Shaping a helical minibinder against MtbC1

A phenylalanine on a loop of MtbC1, a methanogenic corrinoid protein from Eubacteriales, offers a binder an aromatic ring to settle against. Hydrophobic helix faces and several acidic side chains also line the site. All structures and outcomes here are computed, not measured: changes in binding reflect how a structure prediction model rates each interface.

Target sequence: MNEALIKAITDLNEDKVKKMVKEELKKGVTPEEILAVFQRGMDNVGNLYEESEYFIADLIMAGIIFREILDLEEMKFDKSIIQKNSIGDIVLGTVKGDLHDIGKDIFADIATSAGFVIHDLGVDVDPVNFVQKIRETNAKIVGMSGVLSLAISSMKETVDAIEKAGLRNNVKIIAGGNLLNEDAYQYIGADAFANNATEGLKMCKKWMNKDR

Starting 74-residue binder: LKGFSEEEKKELKEAVRPLVKKAIKIIIEATEEARKEASEGGDPEAIKEYIRFLNELIEYLIDVYYKVAEFLSQ

The binder's first helix lays Val20 against target Ile102 and Ile28 against target Ala57, Ile60 and Met61, while its Arg35 pairs with target Asp58. On the second helix, Ile51, Arg52 and Asn55 gather around the target's phenylalanine, Phe55.

The first mutant, E32K/S39R, has higher predicted affinity. On the first helix, Lys32 forms a salt bridge with target Glu14, where glutamate only grazed target Met61. Arg39 reaches target Asp11 and Asn13, hydrogen bonding to the Asp11 backbone, where serine had no steady partner. Long, positive side chains probably suit this acidic patch. Both mutations enter the parent sequence, the best design so far, from which each mutant is made.

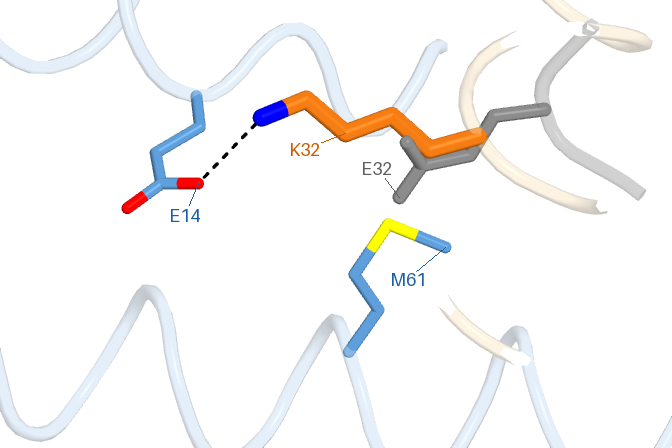
E32K beside target Glu14 and Met61, with the old side chain gray, the new one orange and target residues blue. Here and below, any dashes link polar atoms that lie close in one sampled model; a bond that most other predictions lack is treated as absent in the text.

R17Q/I62L/S73D is predicted to improve binding greatly. Binder Asp73 keeps serine's contact with target Leu148 and adds hydrogen bonds to the backbone and side chain of Ser149, plausibly anchoring the second helix's end. Gln17 trades a salt bridge with target Asp101 for a hydrogen bond and touches Ile102, while Leu62 stays on target Ile106. Their contributions cannot be separated, and all three are kept.

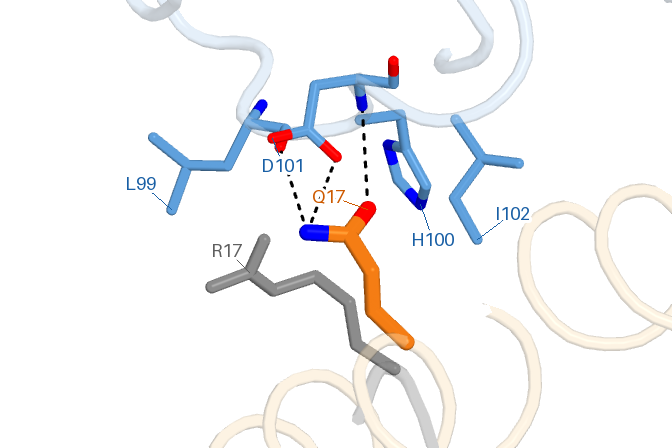
R17Q beside target His100, Asp101 and Ile102.

I51L/N55L/I58L/E70Q ranks far worse than the parent sequence. Binder Leu55 still meets target Phe55 but cannot make asparagine's hydrogen bonds to the backbone of Ile56 and Ala57. Leu58 loosens from target Ile56, although Gln70 gains a bond to the target's Asn178 backbone. A small polar side chain may fit position 55 best.

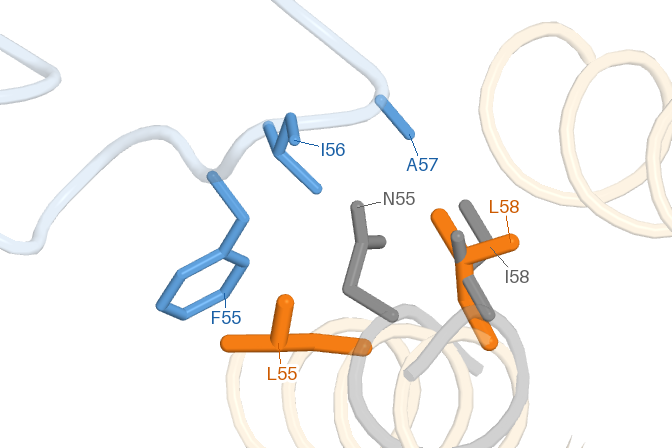
N55L and I58L near target Phe55, Ile56 and Ala57.

With R35K/R39L, predicted affinity is much lower. Binder Lys35 preserves the salt bridge to target Asp58 but loses arginine's hydrogen bond to the Glu53 backbone, and Leu39 lets go of target Asp11 and Asn13. Arginine's reach and multiple hydrogen bond donors may matter beyond its charge.

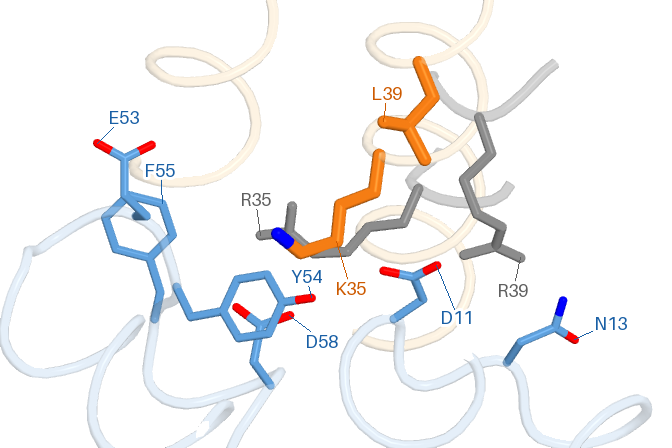
R35K and R39L with target Asp11, Asn13, Glu53 and Asp58.

I24Q/K48R/N55H/E70R is expected to be a much weaker binder. Binder His55 bonds to the backbone of target Ile56 but no longer Ala57, and Gln24 puts a polar amide against hydrophobic target Ile106. Either could outweigh the new hydrogen bond from Arg48 to the target's Ser52 backbone.

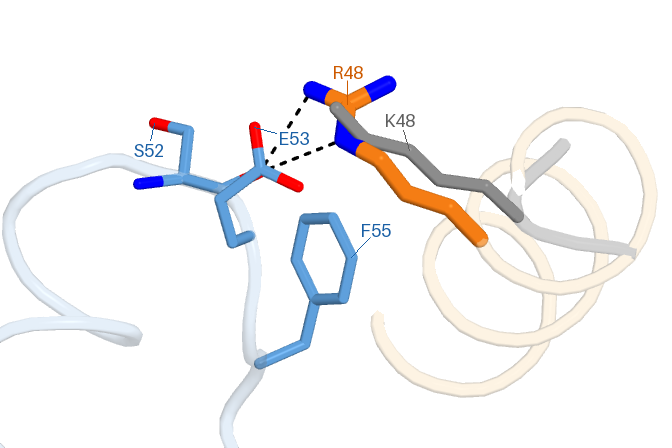
K48R beside target Ser52, Glu53 and Phe55.

K13Q/I51L/I58L/A69I is computed to be favorable and becomes the parent sequence. Binder Ile69 spans target His100 and Val147, where alanine met only His100, so it may fill spare room. Gln13 only brushes the target, and Leu51 and Leu58 retain the contacts with target Phe55 and Ile56. Their acceptance here points toward N55L or E70Q in the earlier loss. Yet binder Asn55 now loses its bond to the target's Ile56 backbone, so that bond seems dispensable.

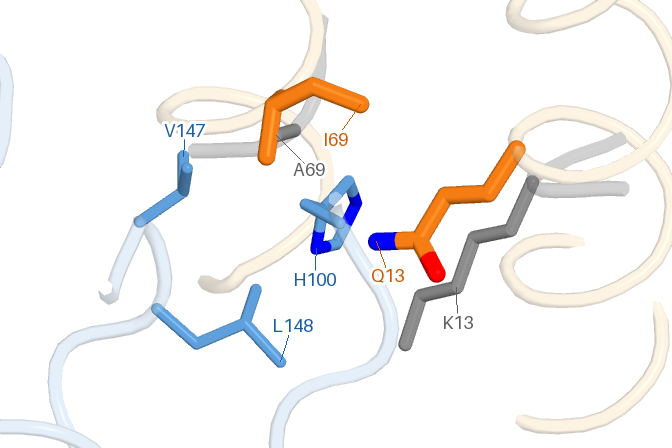
A69I and K13Q near target His100, Val147 and Leu148.

E14M/E37A/F71E leaves predicted affinity about level. Binder Met14 picks up a contact with target Leu99 to no evident benefit, while positions 37 and 71 stay off the interface. The parent sequence stands.

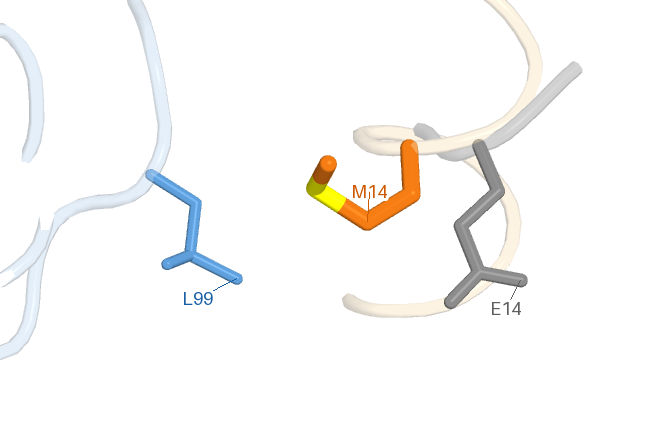
E14M beside target Leu99.

K10R/I26E ranks about the same and is not kept. Neither binder position engages the target steadily before or after, which probably explains the indifference.

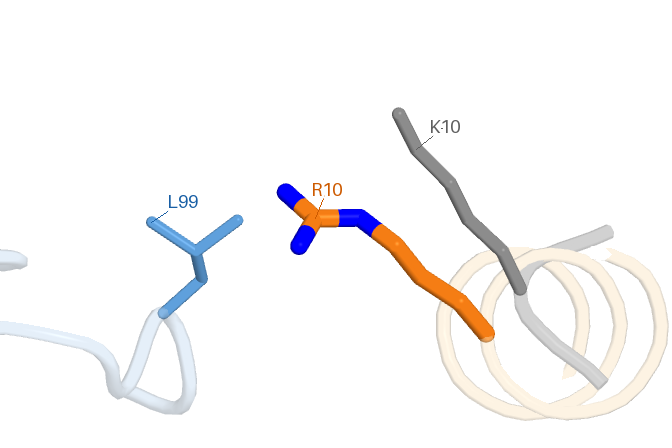
K10R with target Leu99.

Q13Y/R52W/N55I/I69T is predicted to impair binding severely. Binder Tyr13 settles against target His100, and the other three side chains keep their partners. Elsewhere, binder Lys48 loses its salt bridge to target Glu53, and Leu58 leaves target Ile56. Bulky Trp52 and branched Ile55 may disturb the fit around target Phe55.

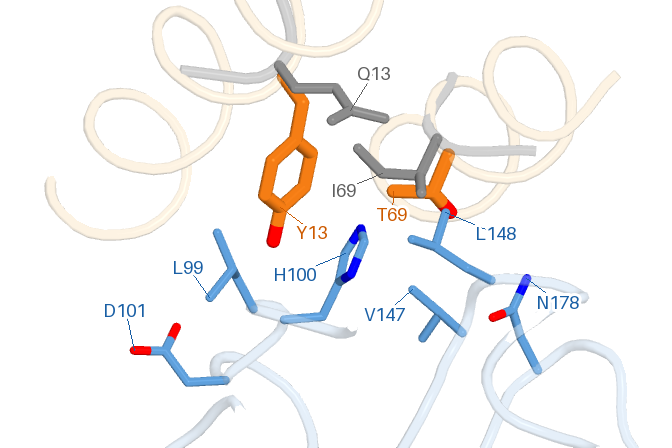
I69T and Q13Y near target His100, Val147 and Leu148.

K21S/K32R/R35F/R39Y is computed to be highly unfavorable. Binder Ser21 gives up the salt bridge to target Asp101. Phe35 touches target Leu12 but forfeits the Asp58 salt bridge and Glu53 backbone bond. Tyr39 keeps arginine's contacts and Arg32 adds a bridge to target Glu68, apparently too little to offset the lost charge pairs.

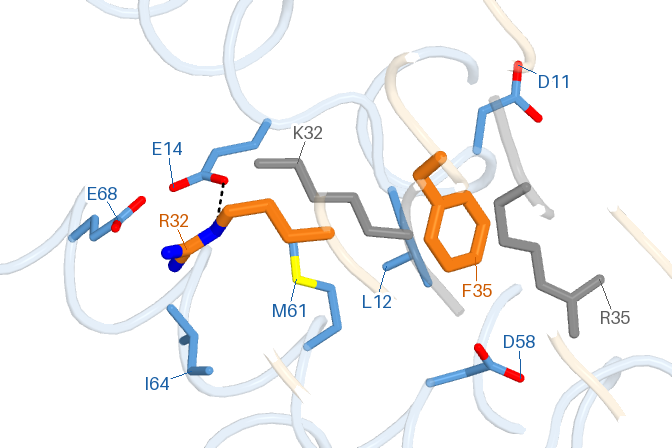
R35F and K32R among target Leu12, Glu14, Asp58 and Glu68.

Predicted affinity for I24M/R35F/Y66W is far lower. Binder Met24 sits more closely on target Ile102 and Ile106, but Phe35 again trades polar bonds for nonpolar contact. Trp66 lacks tyrosine's hydrogen bond to the target's Gly103 backbone, and Arg39 releases target Asp11. Extra packing seems a poor substitute for these directional interactions.

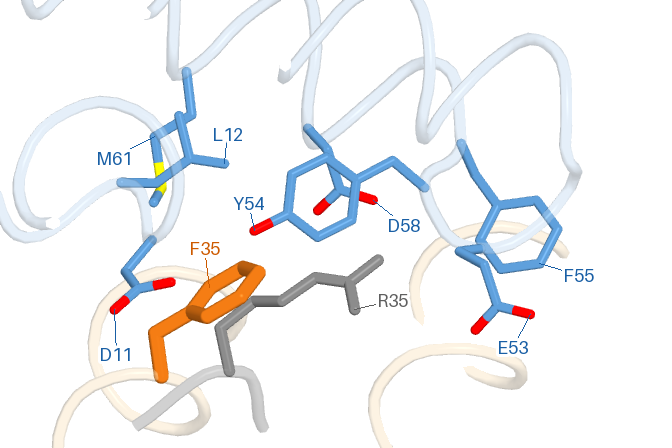
R35F beside target Leu12, Tyr54, Asp58 and Met61.

I24E/L62M/I69R ranks much worse. Binder Glu24 brings a charge against target Ile106, and Arg69 brings one against target Val147 while losing His100. Charges that shed water without finding a partner are costly, which may override the new contact between Met62 and target Ile102.

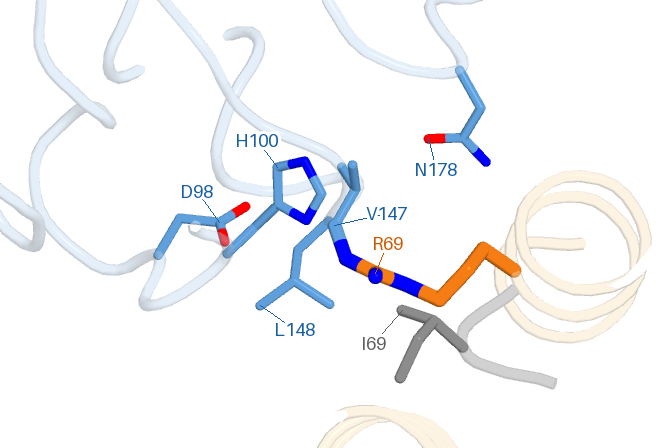
I69R near target His100 and Val147.

Q17N/L51W/R52V/Y65K is expected to bind far more weakly. The model cannot place this mutant reliably, so there are no new contacts to explain the result. In the parent sequence, Gln17 and Tyr65 rest on target Ile102, and Leu51 and Arg52 on target Phe55, so two patches are altered at once.

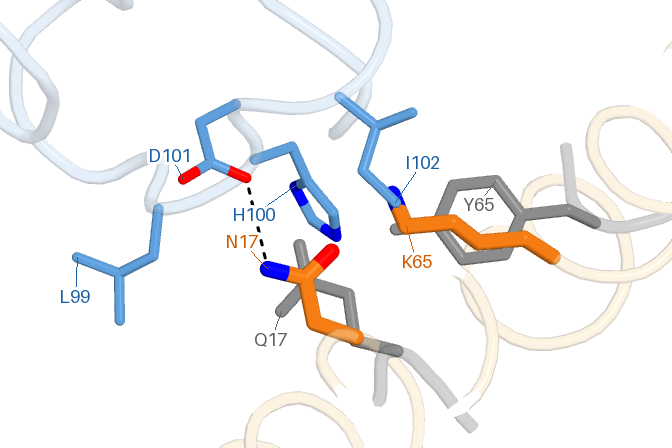
Q17N and Y65K with target His100, Asp101 and Ile102.

For K32Y/R39L/N55W, the computed effect is strongly unfavorable. Binder Tyr32 stays on target Met61 without the Glu14 salt bridge, and Leu39 touches target Asp11 without the backbone bond. Trp55 reaches target Ile56 as Leu58 loses it. Lost polar anchors and crowding are both plausible causes.

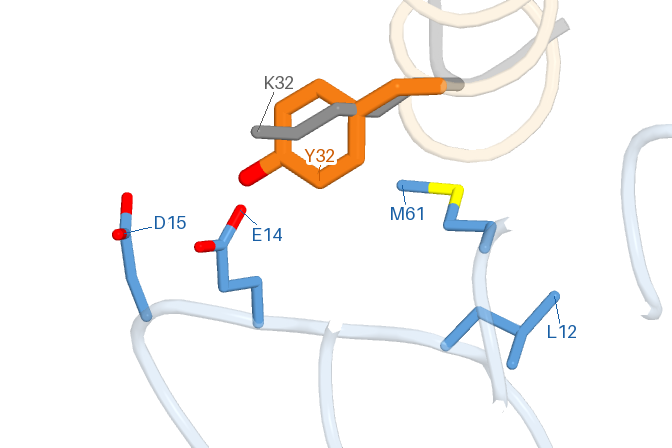
K32Y beside target Glu14 and Met61.

K48R/R52K/I69T/E70R is computed to be roughly neutral and is set aside. Binder positions 48, 52 and 70 now only skim the target, suggesting that their former contacts with target Glu53, Phe55 and Leu179 are expendable. Thr69, branched like isoleucine, still meets target His100 and Val147.

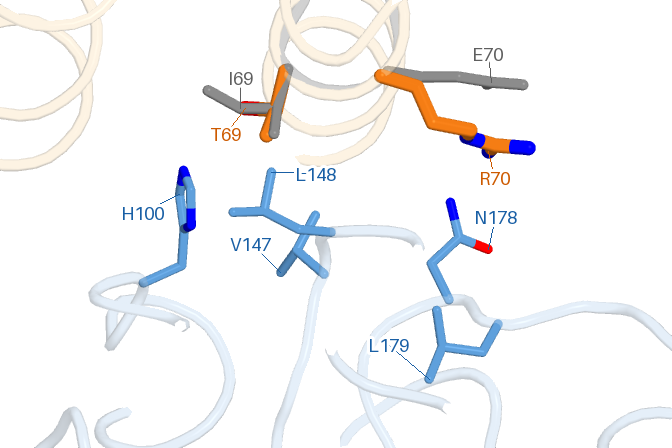
I69T and E70R near target His100, Val147, Asn178 and Leu179.

P18E/A23G/E49A/I69M makes little difference to predicted binding and is not adopted. The first three positions have no stable target partner, and binder Met69 preserves the contacts with target His100 and Val147. Binder Tyr66 loses its bond to target Gly103 at no apparent cost.

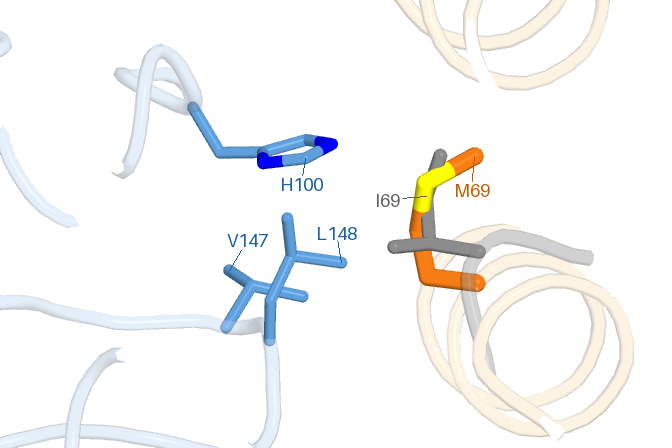
I69M beside target His100, Val147 and Leu148.

The best design overall is the sixth mutant, which carries K13Q/R17Q/E32K/S39R/I51L/I58L/I62L/A69I/S73D and ranks far better than the start.

Final sequence: LKGFSEEEKKELQEAVQPLVKKAIKIIIEATKEARKEAREGGDPEAIKEYLRFLNELLEYLLDVYYKVIEFLDQ

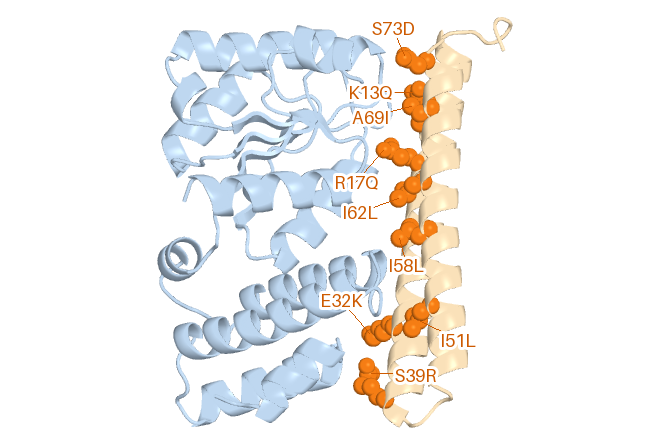
The final complex, with the target pale blue, the binder pale orange and side chains that differ from the start as orange spheres.

The predictions favor a hydrophobic center held by polar anchors, although mutations always came in groups and each preference is an inference. Binder Val20, Ile28, Leu51, Leu58, Leu62 and Tyr65 cover target Phe55, Ile56, Ile60, Met61, Ile102 and Ile106. Around them, the favored anchors are binder Lys21, Lys32, Arg35 and Arg39, facing target Asp101, Glu14, Asp58 and Asp11 respectively, and binder Asp73 at target Ser149. Binder position 69 suits an uncharged side chain that reaches both target His100 and Val147: isoleucine, threonine or methionine.

The predictions argue against swapping the first helix's positive anchors for hydrophobic or aromatic residues, replacing binder Asn55 with something bulkier or nonpolar, replacing binder Ile24, or pressing charges against the target's hydrophobic surface. Changes away from the interface are expected to matter little.